Q: The target is an outer membrane protein beta-barrel domain-containing protein from Flavobacteriaceae: MKKITLLVITILATTTSFAQFDLFGVRAGINMSNLNYESNVPSGNAHRNGFVVGFTAQYGITEKFSIAPEIQYSAEGAKDEALRIDYLNLPVFFKYTMWEKVSVGLGPQMGLKIHEYEDGFRNLVFSGVVGAEYIFLDDFYVDVRYVYGFSNVYDDDQPLEASNHNIQVGVGIKIF

The starting design is a 71-residue minibinder: GEEELLEKKMEHLKAVLKKHMLIVMADIAKALKDGEDKGLSDNEVVKKITDAILKFPNNPEIIKAVADVLQ

In silico complex, binder last:
């Protein structure tokens, strides 16, 4: 609670004063995720197609460098129902604007399990994210991201070990 | 012309997205406040936040505005 509450409160406290952020927006997209097992791969372990929807804020540090925290619902895991995991993700991107319309970014991501279709998955996971975005029509953008899970998705008392990996393609709009 | 119509549809979509984003943010703020005031568990707060976020893509006004742009 306290860690989740603190992070979301920080995001919300900054959104109550839009003068703190240069941009605020919404994003939706498609996940192509899978679980990479250490050994003993379960049957049905193939990529899952899922969706992501979330809200973004962006704070410019310099003309080319910005920080962009996000809060997302994200359907991840693997194809088989037993291997599906839905997360509330909290990435923090460090973005570099290469050209007027093109930015690249990377950052940490914390994931909080919202739903598992079978028991045994860990509540809190950590990942790294890398991606690029292209702005079109002034306020709209497309992006691609690769999310590399550092955490084992299973609880410590489970015999299986796997990490969650996700290729994500998104479209968004920057509205403040 | 077609470009003017698309531009109007995009402006409407943007306005609809802005309206409902603010509503969802207020719902998230309320979930956090209720969690603090009522001593809710982490799972209860996360569920409330998730439900608030999922209202956004399921909103009929947003769905219609997106469909109008894609038409």
């Amino acid at each position: 609670m306290k860690k989740i509450t603190l992070l979301v409160i920080t995001i919300l406290a900054t959104t109550t004063s839009f003068a703190q952020f240069d941009l605020f927006g919404v994003r939706a997209g498609i996940n192509m995720s899978n679980l990479n097992y250490e050994s003993n791969v379960p049957s049905g372990n193939a990529h899952r197609n899922g969706f992501v929807v979330g809200f973004t804020a962006q704070y410019g540090i310099t003309e080319k460098f910005s920080i962009a925290p996000e809060i997302q619902y994200s359907a991840e895991g693997a194809k088989d129902e037993a291997l599906r995991i839905d997360y509330l993700n909290l990435p923090v991107f460090f973005k570099y604007t290469m050209w007027e319309k093109v930015s690249v970014g990377l950052g940490p991501q914390m994931g909080l399990k919202i739903h598992e279709y079978e028991d045994g998955f860990r509540n809190l996971v950590f990942s790294g994210v890398v991606g690029a975005e292209y702005i079109f029509l002034d306020d709209f953008y497309v992006d691609v991201r690769y999310v590399y899970g550092f955490s084992n998705v299973y609880d410590d008392d489970q015999p299986l070990e796997a990490s969650n990996h996700n290729i994500q393609v998104g479209v968004g709009i920057k509205i403040f | 012309g077609e470009e003017e119509l698309l531009e109007k549809k995009m402006e409407h979509l943007k306005a609809v997205l802005k309206k409902h984003m603010l509503i969802v943010m207020a719902d998230i703020a309320k979930a956090l406040k209720d969690g603090e005031d009522k001593g809710l568990s982490d799972n209860e707060v996360v569920k409330k936040i998730t439900d608030a976020i999922l209202k956004f893509p399921n909103n009929p006004e947003i769905i219609k505005a997106v469909a109008d742009v894609l038409q």

Where do they meet?

A: Two binder helices lie against a largely hydrophobic surface. The first touches target strand residues including Phe24, Phe55, Ile173 and Phe176, along with Asp139 in a loop and the target's N-terminal helix. The second covers target Phe51, Val53, Tyr73 and Leu88. All structures and outcomes here are computed predictions, not measurements.

Q: The first trial is p.Lys18Arg/p.Pro57Ala. Binder Lys18, in helix 1, touches target Phe176, and binder Pro57, in helix 2, touches target Val53. What happens?

A: Predicted affinity is much higher, and both edits are kept. Arg18 retains target Phe176 and adds packing and a backbone hydrogen bond with Ile175, while Ala57 still meets target Val53. The hydrogen bond may help, as may removing a helix-straining proline, but neither edit is tested alone.

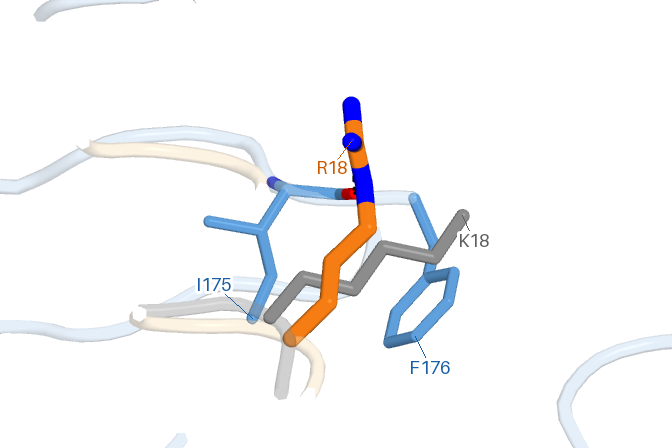
The p.Lys18Arg edit beside target Ile175 and Phe176, with the old side chain gray, the new one orange and target residues blue. In every panel, a dashed line is a polar contact in that particular model; only those that persist from model to model count as bonds in the text.

Q: What about p.Leu32Phe/p.Ile53Phe? Binder Leu32 lies against target Val8, Ile9 and Leu12, and binder Ile53 against target Val53 and Ile71.

A: The pair is strongly disfavored by the calculation. Phe32 trades target Leu12 for Thr5, and Phe53 leaves target Val53 while reaching Gly54, Phe55, Tyr73 and Leu88. One or both rings may be too bulky.

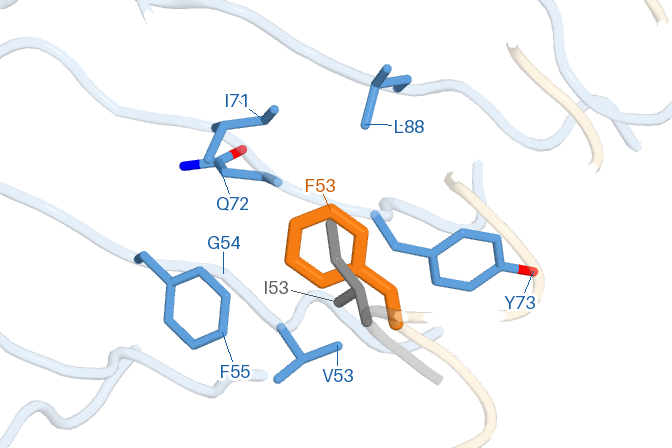
The p.Ile53Phe edit among target Val53, Phe55, Ile71 and Tyr73.

Q: Binder Thr50, in helix 2, touches target Tyr73 and Ile114. How does p.Thr50Gly fare?

A: Predicted affinity is about unchanged, and threonine stays. Glycine only grazes those residues, suggesting that this side chain contributes little.

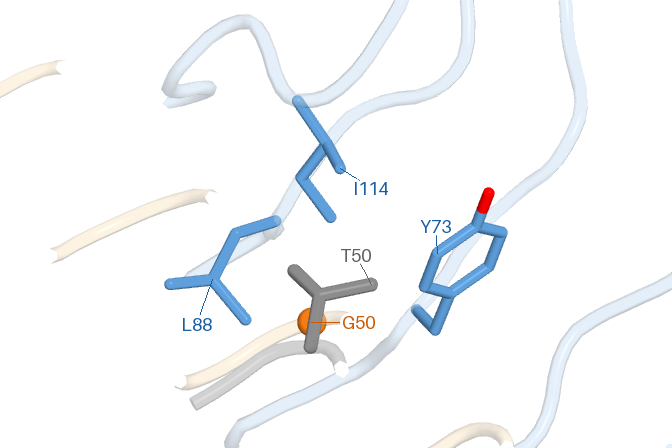
The p.Thr50Gly edit near target Tyr73, Leu88 and Ile114.

Q: Next is p.Arg18Trp/p.Ser41Asp. Binder Arg18 engages target Ile175 and Phe176, while Ser41, in a binder loop, has no lasting target contact.

A: This is predicted to bind much worse than the best design so far. Trp18 keeps both partners and adds target Phe24, but loses the backbone hydrogen bond. That loss is a plausible cause, although Asp41, still off the interface, could also matter.

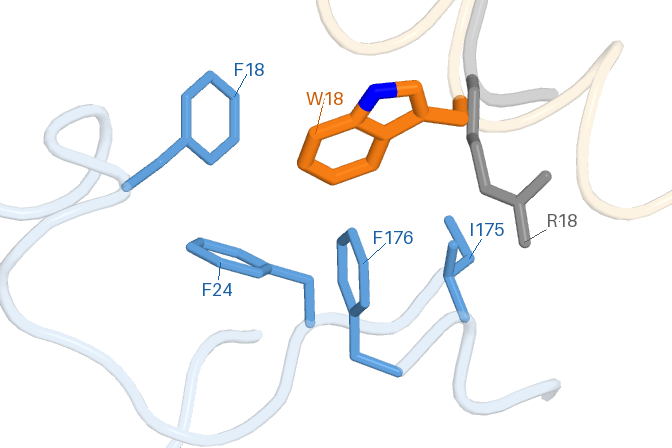
The p.Arg18Trp edit beside target Phe24, Ile175 and Phe176.

Q: Binder Lys14, in helix 1, forms a salt bridge with target Asp139 and rests on Ile173. What does p.Lys14Arg do?

A: It underperforms in silico. The salt bridge survives, but both this position and binder Leu17 lose target Ile173. Lysine's slimmer tip may suit the local packing better.

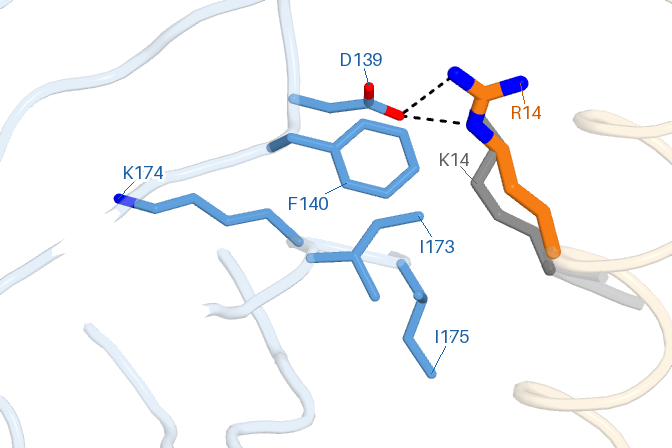
The p.Lys14Arg edit near target Asp139 and Ile173.

Q: And p.Asn43Ser, where the binder's helix 2 just brushes target Asn123?

A: The calculation shows no real preference, so asparagine remains. Serine makes no persistent contact, consistent with a peripheral position.

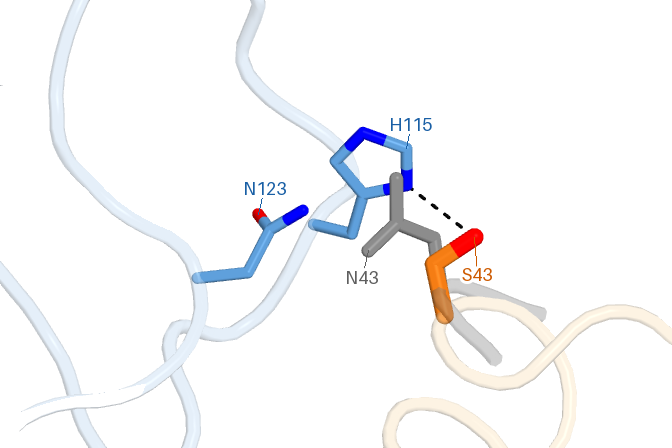
The p.Asn43Ser edit near target His115 and Asn123.

Q: How about p.Ile53Glu, replacing the binder isoleucine that touches target Val53 and Ile71?

A: Predicted affinity is lower. Glutamate lies against target Phe55, Gln72 and Tyr73 instead, with no salt bridge. An unpaired charge probably suits this nonpolar patch poorly.

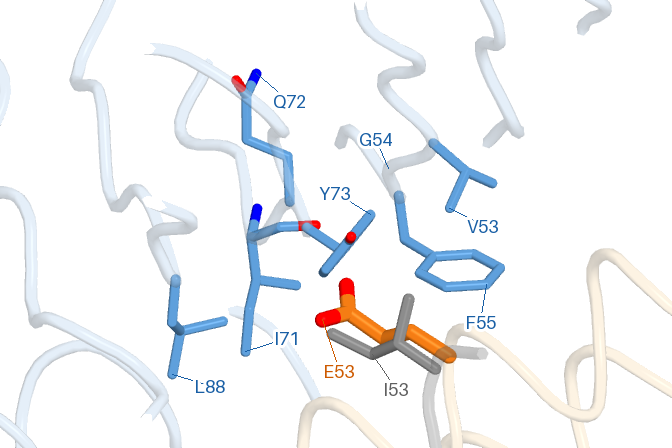
The p.Ile53Glu edit among target Val53, Phe55, Ile71, Gln72 and Tyr73.

Q: Binder Val24, in helix 1, sits against target Phe55. What comes of p.Val24Ala?

A: It is favored by the calculation and joins the best design so far. Alanine still touches target Phe55, while binder Leu32 loses target Leu12 and binder Ile53 loses target Ile71. These contacts don't explain the gain, though alanine's small size or helical preference might.

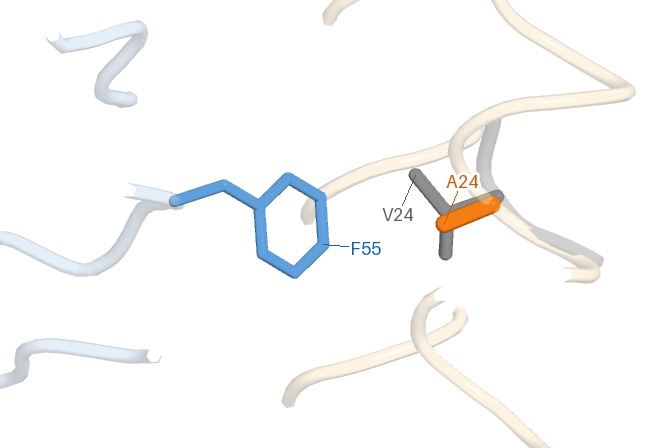
The p.Val24Ala edit against target Phe55.

Q: Binder Ile53 now rests on target Val53. What about p.Ile53Met?

A: That is computed to be unfavorable. Methionine shifts to target Ile71 and Gln72, and binder Leu54 loses target Phe51. Shape seems to matter here as well as hydrophobicity.

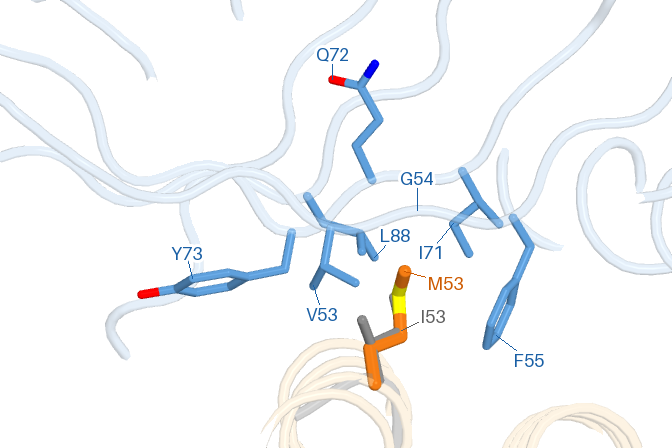
The p.Ile53Met edit near target Val53, Ile71 and Gln72.

Q: Its helix 2 neighbor, Leu54, contacts target Phe51 and Tyr73. How does p.Leu54Ala compare?

A: Predicted affinity is far lower. Alanine holds no stable contact with the target, probably because it is too short to reach those rings.

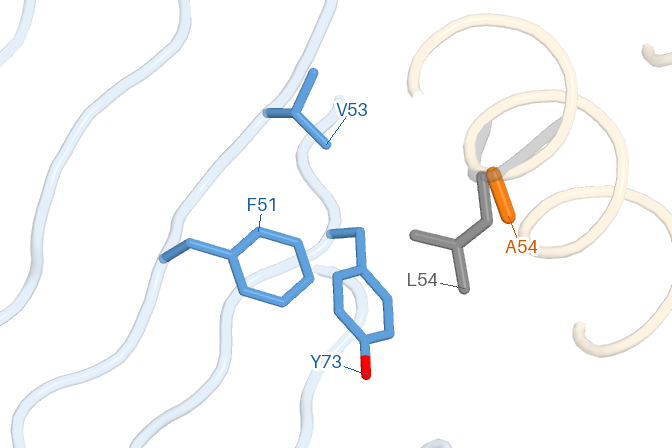
The p.Leu54Ala edit beside target Phe51, Val53 and Tyr73.

Q: Next comes p.Ile49Tyr/p.Phe56Arg. In helix 2, Ile49 touches target Leu88, and Phe56 touches target Val26 and Phe55.

A: The pair underperforms badly in silico. The binder cannot be placed reliably, so its new contacts are unknown. Extra bulk at 49 or a charge at 56 could disrupt hydrophobic packing.

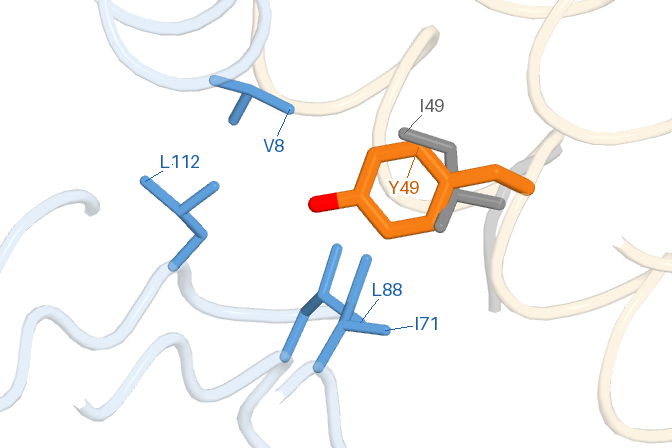
The p.Ile49Tyr edit, overlaid on the earlier design's pose, near target Val8, Ile71, Leu88 and Leu112.

Q: What does p.Leu22Gln do where the binder's helix 1 meets target Phe176?

A: It is predicted to bind about equally well, and leucine is retained. Glutamine keeps the contact, so this position appears to tolerate some polarity.

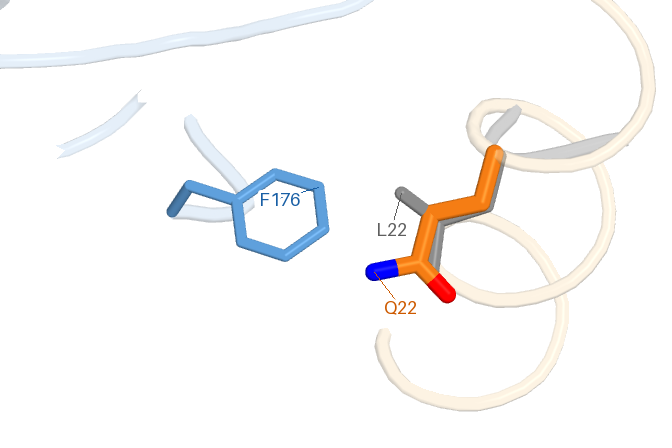
The p.Leu22Gln edit against target Phe176.

Q: Binder Leu13, in the same helix, only skims target Ile173. And p.Leu13Phe?

A: It comes out roughly level in silico and is not carried forward. The ring makes fuller contact with target Ile173, apparently without net benefit.

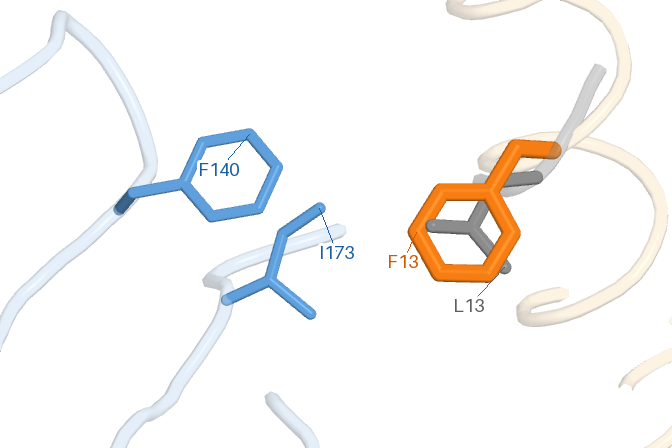
The p.Leu13Phe edit near target Phe140 and Ile173.

Q: How about p.Leu32Tyr/p.Ala57Ile? Binder Leu32 currently touches target Val8, and binder Ala57 touches target Val53.

A: It is predicted to bind far worse. The modelled placement is too uncertain to assign contacts. Both side chains grow, so crowding at either is possible.

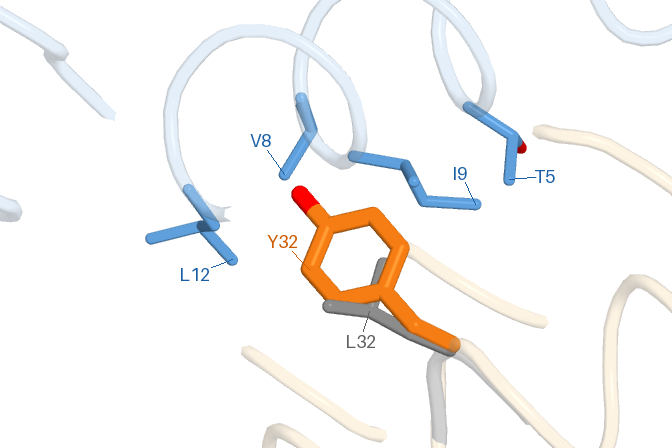
The p.Leu32Tyr edit, overlaid on the earlier design's pose, beside target Thr5, Val8, Ile9 and Leu12.

Q: What happens with p.Leu54His, at the binder leucine against target Phe51 and Tyr73?

A: The calculation strongly disfavors it. Histidine keeps target Tyr73 but loses Phe51. Together with the alanine result, this suggests a need for a nonpolar side chain that reaches both rings.

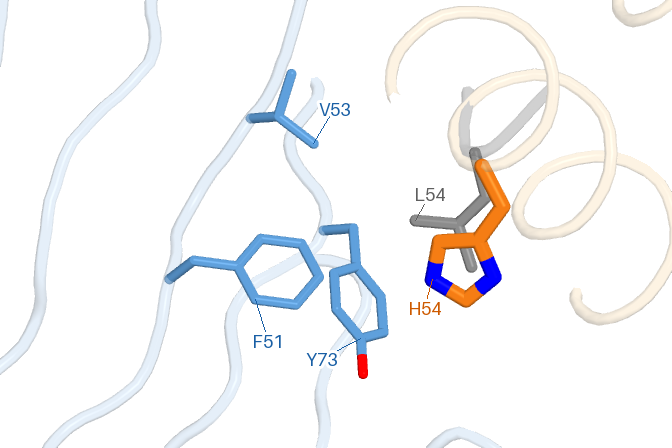
The p.Leu54His edit beside target Phe51, Val53 and Tyr73.

Q: Binder Met21, in helix 1, sits among target Phe24, Phe55, Ile175 and Phe176. How does p.Met21Phe fare?

A: It outperforms the best design so far in silico and is kept. Phenylalanine has the same partners, and binder Ile53 gains target Phe55. A rigid ring may fit this aromatic cluster better than flexible methionine.

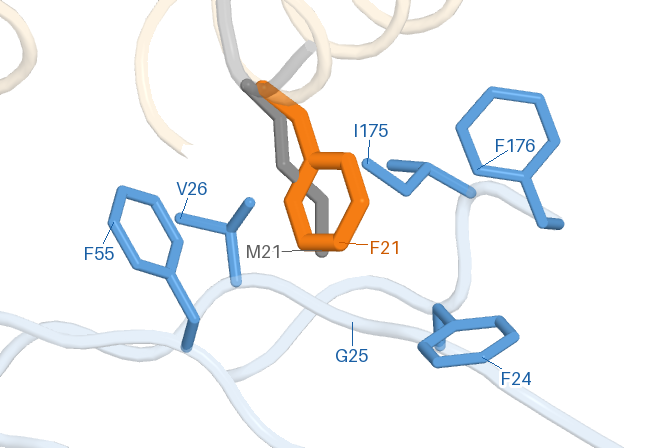
The p.Met21Phe edit among target Phe24, Phe55, Ile175 and Phe176.

Q: And p.Phe21Arg/p.Ile53Thr? Binder Phe21 occupies that cluster, while binder Ile53 touches target Val53 and Phe55.

A: Predicted affinity is much lower. Arg21 hydrogen-bonds to the backbone of target Gly25 and Thr56 but loses Ile175 and Phe176, while Thr53 keeps isoleucine's partners. Burying a charge may cost more than those bonds return, though threonine's polarity could contribute.

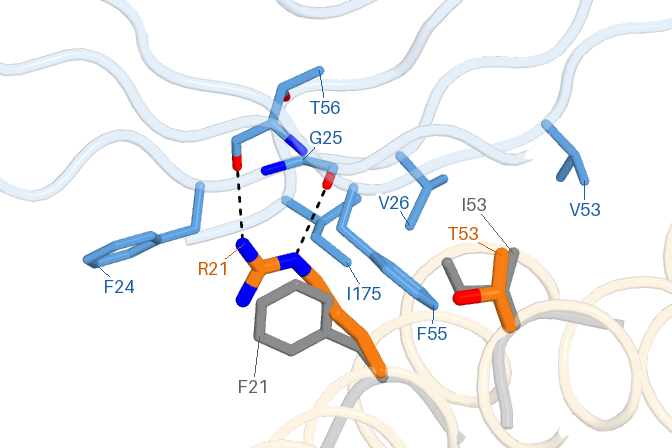
The p.Phe21Arg/p.Ile53Thr edits near target Phe24, Gly25, Val53, Phe55 and Thr56.

Q: Which design is best overall?

A: The one carrying p.Lys18Arg/p.Met21Phe/p.Val24Ala/p.Pro57Ala. It is predicted to bind far better than the start, with a confidently modelled interface.

Its sequence is: GEEELLEKKMEHLKAVLRKHFLIAMADIAKALKDGEDKGLSDNEVVKKITDAILKFANNPEIIKAVADVLQ

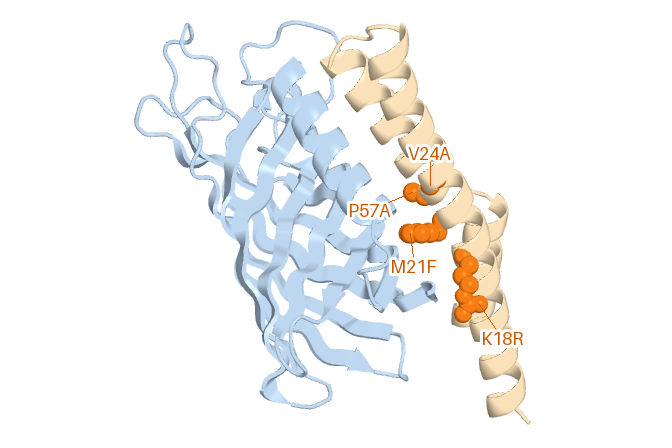
The final complex, with the target pale blue, the binder pale orange and side chains that differ from the start as orange spheres.

Q: What does this target want from a binder?

A: The predictions favor closely fitted hydrophobic packing with a few polar anchors. On binder helix 1, that means an aromatic ring at 21 among the target's phenylalanines and a small residue at 24 against target Phe55. It also means lysine at 14 for target Asp139 and Ile173, and probably arginine at 18 for the backbone of target Ile175. On helix 2, they favor isoleucine at 53, leucine at 54 spanning target Phe51 and Tyr73, and possibly alanine at 57. Binder positions 13, 22, 43 and 50 tolerate the edits tried.

The predictions argue against a short or polar side chain at 54, glutamate or methionine at 53, and arginine at 14. Less certainly, since the evidence comes from paired edits, they also discourage charge at 21 or 56 and extra bulk at 32, 49, 53 or 57.